# A nanobody on the loops and helices of a DNA glycosylase

The nanobody covers a mixed surface on a DNA glycosylase from Actinomycetota. Two loops offer exposed backbone for hydrogen bonding, and beside them a helix presents a nonpolar patch flanked by glutamates.

Target sequence: MSESLDDLPEVADLAGPGMRLLLVGINPSPLTARTGYHFAHPGNRFYPALRRAGVLPEAARTPELAAPVLVERGVGITNLSPRPTARADELDDEEVRAGRERVTAAVRAHGPRVVAVAGVTSYRVAFADRRARLGRQAHDLEGAELWVVPNPSGLNAHATIDSLARDYREVAEAAGVPLDDVPTLP

Starting nanobody: QVQLVETGGGLVQAGGSLRLSCAASGNISSLNIMGWFRQAPGKQRELVAAILKIGVPLYADSVKGRFTISRDNTKGSVYLQMNSLKPEDTAVYYCAATENPNNFINFKYWGRGTQVTVSS

Predicted structure:
């Protein structure tokens, strides 16, 4: 059943006190908008990757179970755009560029040590840095280290759960996020 | 649209226990997160514990292992069992609730608070 995307509510950021790491998605999926939980699409590898990375325990199998653990460990989530779409490429560049200001405001409000944008292409548009690559960027954002990590979407053909886990564990370590012991990542 | 009323505060010796209760009335079926904040004199209000409608709790580091939060969705009640109390736990404790499953900082509904005083 197809519903109008114009009727979907905006999704509130995941936030709690003592934020260390702010993860920045591109925009909510329709399922995220309906449920209120970030990265809710079943094909999204965000939660499997975070469990493999030790950011989440194995017991945090659903977004509902994961959200309080993320907050407790100092992890927050926002998006470049609040507007839900079925695919991120449905956002025009102007919406993505506006996302820099949105993220900057979130960094000011929460004071994380690290902010990480999940998607190189969208980062390049939002931050006007067409040559940006994965990893830590040369410039900070409002006192936070600025990083780019891969888009965890199941549509990202260049990433696996293991490769995502490696990148997301690295940024979590930089932020000082408490991590579980996990088998060695390849 | 939602009212929250705390009970169970009081004076207790260090090492003792107290149980706080909070009753919600109104549109309680819409509440997702319920919890407890506290504010000591001269300090900012801080989250103590929260619990989602599905029963998953979250605790501040300073109370983990000593406090237990629970909730009764049918009654719209939330409880805080506080064991091994310390003088540092002295504060006004506020019940709070929100429909928003993502915001553990700014809750929409607040009780008037109940005083907890822990003497040395």

Residues are numbered sequentially along each chain, not by an antibody scheme. All structures and outcomes here are computed: each verdict rests on a predicted interface rather than an experiment. Each trial modifies the baseline, the best design so far, and is compared with it.

## The loop backbone and the helix face

Trial 1, I33N/N102Y/I105V, makes predicted binding much weaker. In the baseline, binder Asn102 in CDR3 hydrogen-bonds to the backbone of target Ala12 and Gly36, while its own backbone pairs with target Ala15. Binder Ile105 rests on target Ala15 and Gly16, and binder Ile33 has no steady partner. Tyrosine probably cannot replace the compact amide, but the variant has no reliable pose in which to check this.

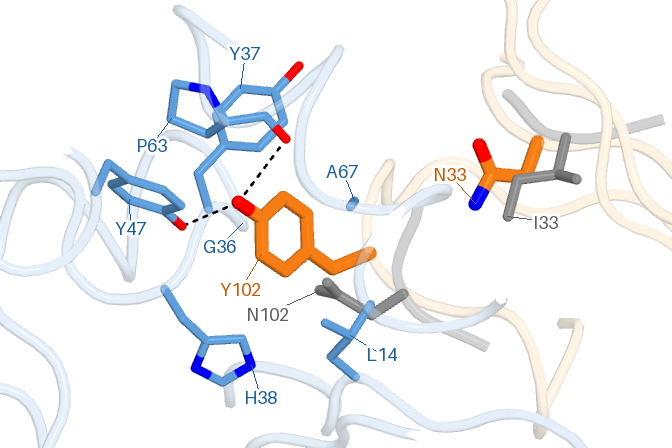
N102Y and I33N near target Leu14, Gly36 and Tyr37, with old side chains in gray, new ones in orange and target residues in blue. The close-ups each come from a single predicted structure, whose polar contacts are dashed; the text counts only contacts that most of the models share.

In trial 2, V56Y/Y59N, predicted binding is weaker. Binder Val56 in CDR2 normally sits against Pro68 on the target helix, while binder Tyr59 only grazes target Glu72. The new contacts are uncertain, though a ring in place of valine may crowd the helix.

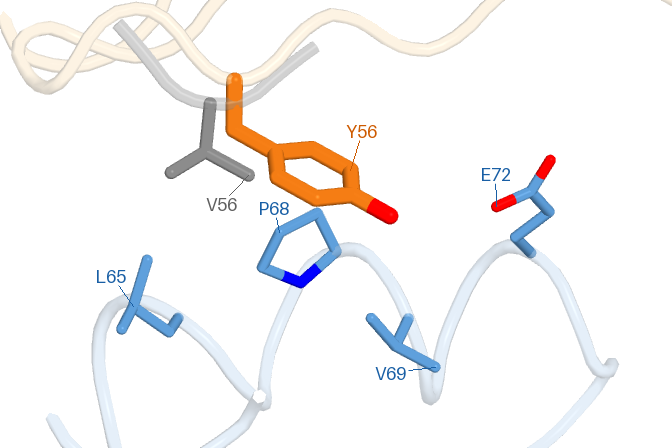
V56Y beside target Leu65, Pro68 and Glu72.

The trial 3 variant, N32R/I105L, is predicted to bind more tightly and becomes the baseline. Where binder Asn32 in CDR1 hardly reaches target Tyr37, the longer arginine hydrogen-bonds to it and to the backbone of target Thr35. Binder Leu105 keeps the isoleucine's contacts and adds target Pro17. Either substitution could supply the gain.

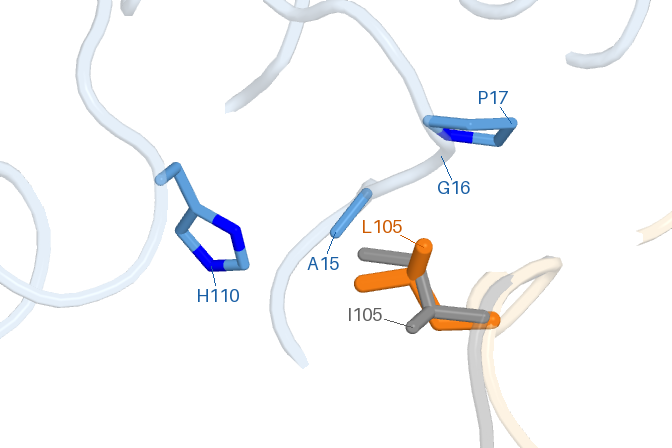
I105L beside target Ala15, Gly16 and Pro17.

## Between target Tyr37 and the helix

With I54F/P101I in trial 4, predicted binding is much weaker. Binder Phe54 keeps contact with target Glu64 but loses Leu65, and binder Ile101 touches target Tyr37 and Glu64 instead of Gly36 and Tyr37. Binder Arg32 gains a salt bridge to target Glu64 but gives up its bond to Thr35. Removing proline may loosen CDR3, although contacts along the helix suffer too.

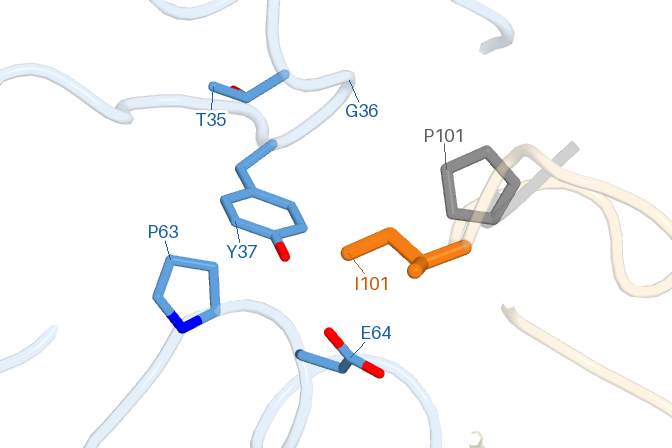
P101I near target Gly36, Tyr37 and Glu64.

Trial 5 introduces L52W/N102R/L105M and is predicted to bind far more weakly. The substitutions enlarge binder Leu52, which lies against target Glu64 and Pro68, and put long, flexible side chains where CDR3 meets the target loops. No dependable pose emerges, so crowding and lost hydrogen bonds are only plausible causes.

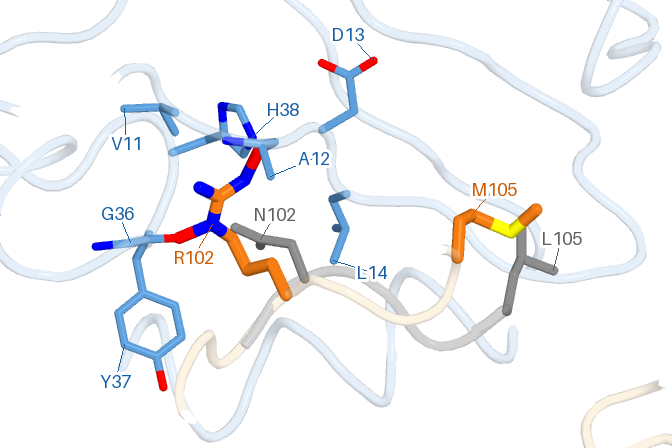
N102R and L105M with target Ala12, Leu14 and Gly36.

For trial 6, R32Y/N102Y/F104V, predicted binding is much weaker. The baseline's Phe104 lies against target Leu14, Pro68 and Val71, linking loop and helix. Valine is probably too short to do this, and two hydrogen-bonding side chains are replaced alongside it. The variant cannot be placed with confidence.

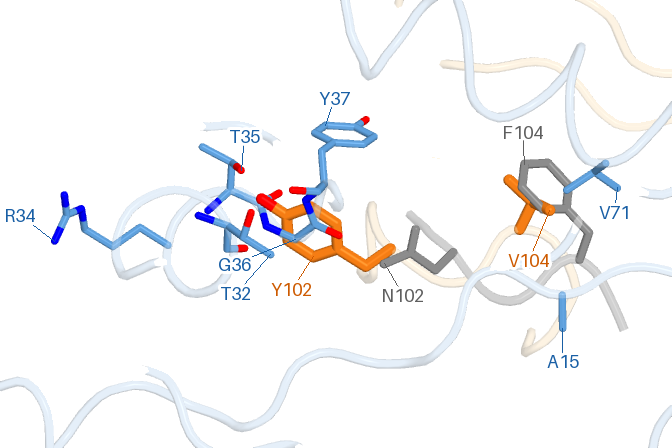
N102Y and F104V overlaid on the baseline pose, near target Ala15, Tyr37 and Val71.

L52F/N100V, in trial 7, greatly weakens predicted binding. The resulting pose is uncertain. A rigid ring may fit poorly where binder Leu52 meets the helix. Alternatively, binder Asn100, which only brushes target Ala12, may be a position where CDR3 needs a polar residue.

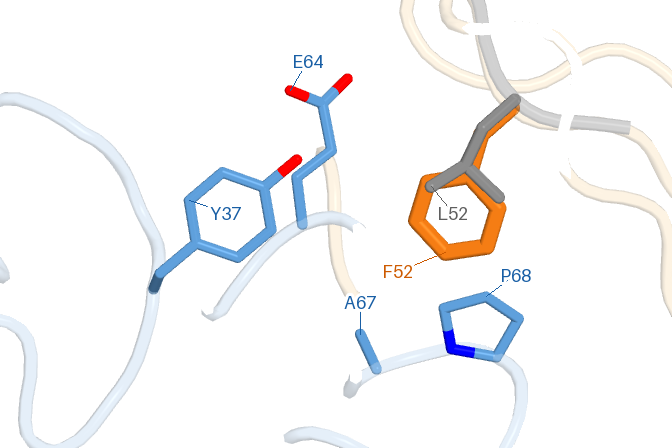
L52F near target Tyr37, Glu64 and Pro68.

Trial 8 pairs L52Y/F104R, and the variant is predicted to bind much more weakly. Another ring replaces binder Leu52, while a charge enters the nonpolar site of binder Phe104. Burying arginine beside target Leu14 and Val71 should be costly, though no trustworthy pose shows it.

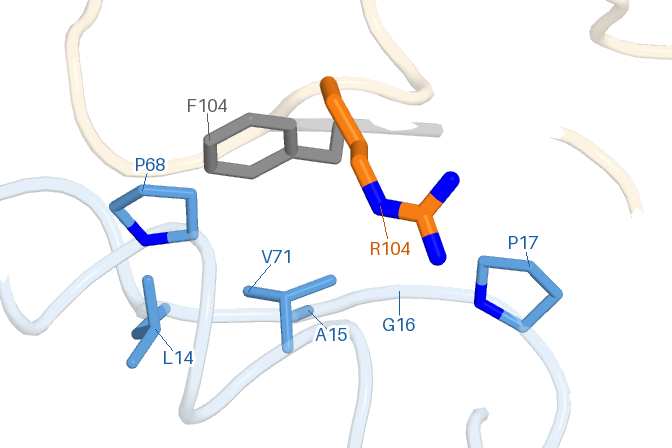
F104R among target Leu14, Pro68 and Val71.

Predicted binding is weaker with I54R/N102M in trial 9. Binder Arg54 forms a salt bridge with target Glu64 but loses the isoleucine's contact with Leu65. Binder Met102 settles against target Leu14, Tyr37, His38 and Ala67 without the asparagine's hydrogen bonds. The new ion pair and packing apparently do not repay what is lost.

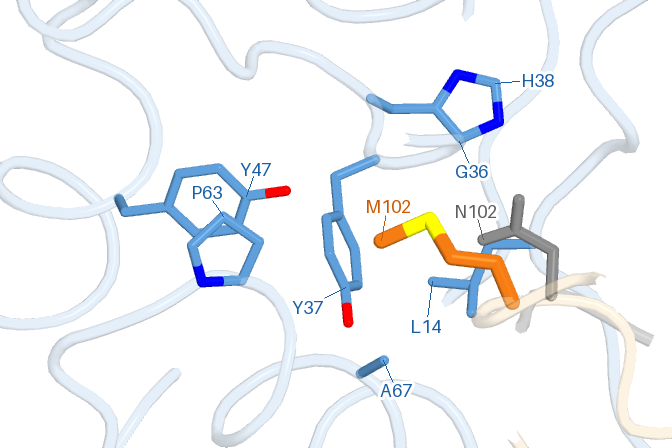
N102M among target Leu14, Tyr37, His38 and Ala67.

## Around target Pro68 and the two loops

Trial 10, L52T/L105I, makes predicted binding much stronger, and both substitutions carry forward. Binder Thr52 keeps contact with target Pro68 but releases Glu64, and binder Val56 now reaches target Leu65. Binder position 105 returns to its starting isoleucine, giving up target Pro17. A smaller, β-branched residue at 52 may let CDR2 sit better on the helix, but its effect is not isolated.

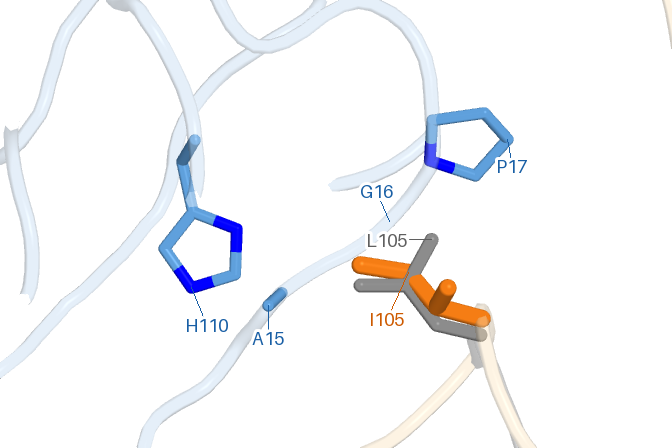
L105I beside target Ala15, Gly16 and Pro17.

The R32I/P101L variant of trial 11 is predicted to bind more weakly. Binder Leu101 touches target Gly36 and Tyr37 as proline does, whereas binder Ile32 loses the arginine's hydrogen bonds and finds no lasting partner. This suggests that the arginine is useful, although lost proline rigidity could also matter.

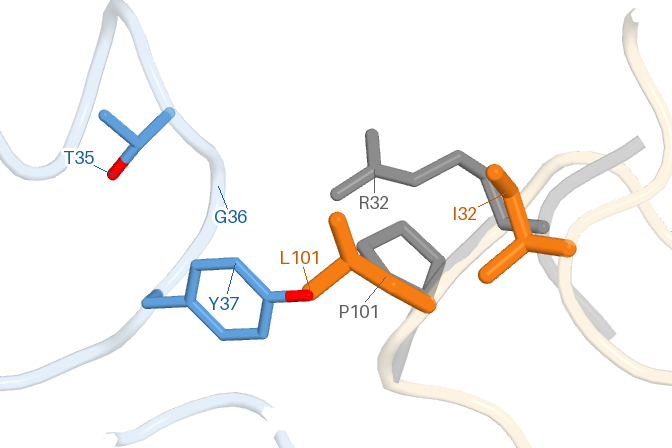
P101L and R32I beside target Thr35, Gly36 and Tyr37.

In trial 12, N100S/I105T weakens predicted binding. Binder Ser100 remains marginal to the interface, while binder Thr105 touches target Gly16 and Pro17 instead of Ala15 and Gly16. Binder Asn102 loses its bond to target Ala12, and binder Arg32 its bond to target Thr35. Small substitutions thus seem able to disturb polar contacts elsewhere.

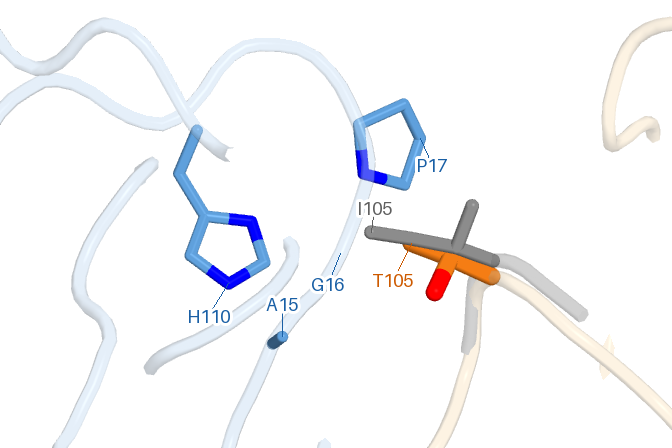
I105T near target Ala15, Gly16 and Pro17.

Trial 13 brings R32E/F104S, with far weaker predicted binding. Glutamate cannot donate the hydrogen bonds of binder Arg32, and serine offers little of the nonpolar surface that binder Phe104 lays on target Pro68 and Val71. Both explanations are inferences, since the variant's placement is unresolved.

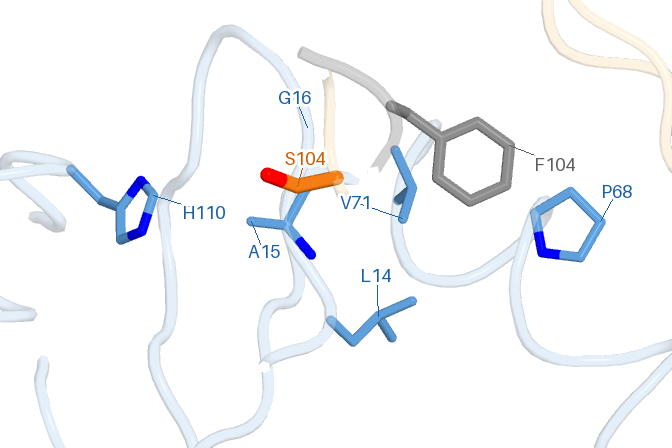
F104S overlaid on the baseline pose, near target Leu14, Pro68 and Val71.

With N102H/N103F/I105F, trial 14 is predicted to bind much more weakly. Three rings enter the stretch of CDR3 that follows the target backbone, including binder position 103, which previously only skims target Asp13 and Ala15. No reliable complex is predicted, perhaps because this close approach leaves little room for bulk.

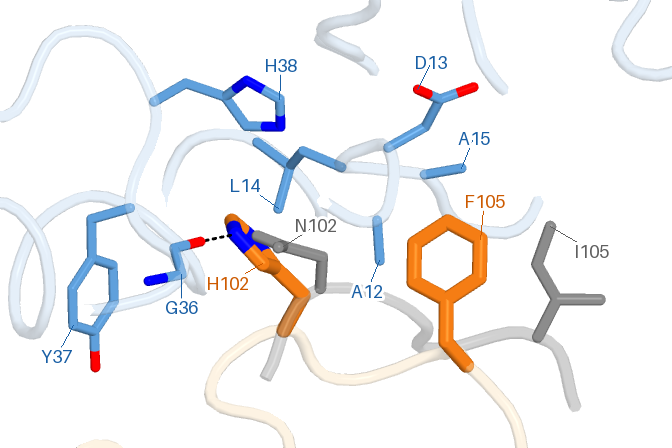
N102H and I105F with target Ala12, Ala15 and Gly36.

## The helix from target Glu64 to Glu72

In trial 15, T52I/Y59N/N100D, predicted binding is stronger, and the variant becomes the baseline. Binder Ile52 remains β-branched and touches target Glu64 as well as Pro68. Binder Asn59 preserves the tyrosine's backbone hydrogen bond to target Glu72, and binder Asp100 stays at the fringe near target Ala12. Binder Lys64 loses its salt bridge to target Glu72, so the contacts do not clearly explain the gain. That Y59N is tolerated here points to V56Y as the likelier problem in trial 2.

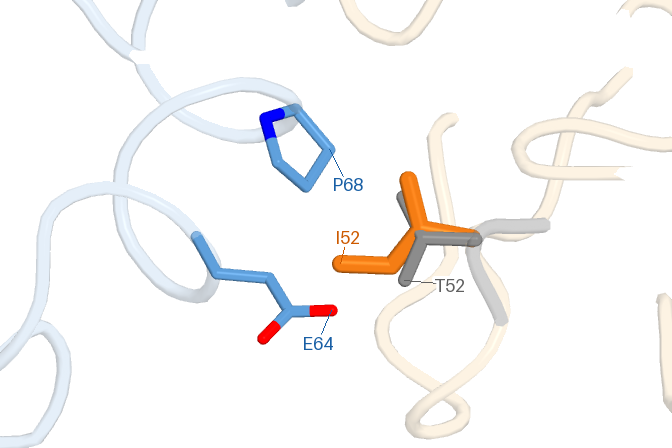
T52I beside target Glu64 and Pro68.

Trial 16, L58K/D100L, leaves predicted binding much weaker. The baseline's Leu58 lies across target Pro68, Val71 and Glu72. Lysine might pair with the glutamate but would bring charge onto a nonpolar patch, and binder position 100 turns hydrophobic, as in trial 7. The pose is too uncertain to show either effect.

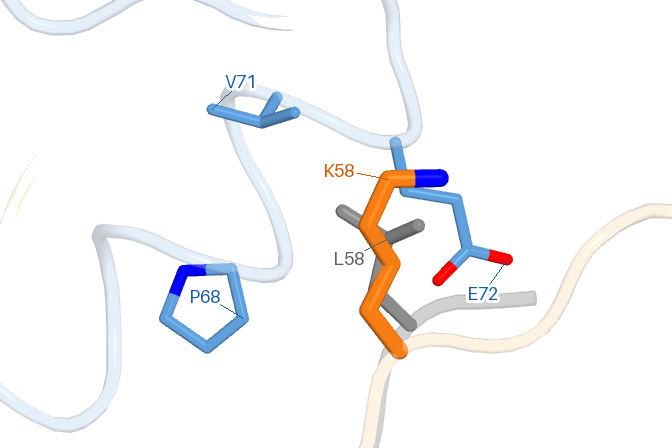
L58K beside target Pro68, Val71 and Glu72.

## The interface as a whole

The best design comes from trial 15 and differs from the start by N32R/L52I/Y59N/N100D. Its interface is modelled with confidence, and it is predicted to bind much more tightly than the starting nanobody.

Final nanobody: QVQLVETGGGLVQAGGSLRLSCAASGNISSLRIMGWFRQAPGKQRELVAAIIKIGVPLNADSVKGRFTISRDNTKGSVYLQMNSLKPEDTAVYYCAATEDPNNFINFKYWGRGTQVTVSS

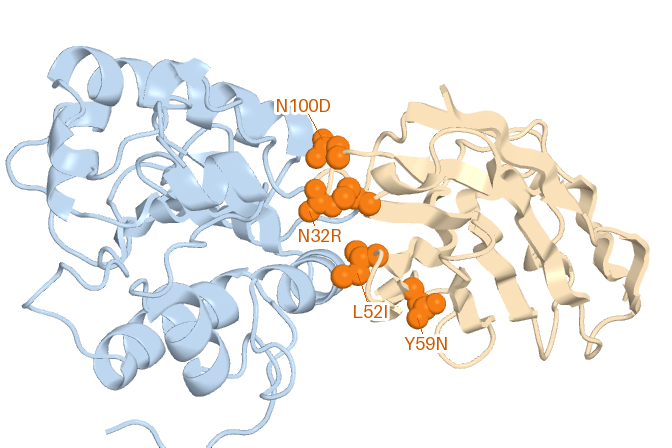
The final complex, with the target in pale blue, the binder in pale orange and side chains that differ from the start as orange spheres.

Against the target loops, the predictions favor hydrogen bonding from a compact Asn102 and a long Arg32 on the binder, supported by Pro101 and Ile105. Against the helix, they favor nonpolar cover from binder Phe104, Leu58, Ile54 and Val56, with a modest β-branched residue at 52. Binder position 100 fares best as asparagine or aspartate, despite making little contact.

Because the substitutions come in groups, these individual preferences remain inferences. The predictions disfavor designs that put aromatic rings at binder positions 52, 54 or 56, charge at 58 or 104, a small residue at 104, a hydrophobic one at 100, or a bulkier side chain in place of Asn102.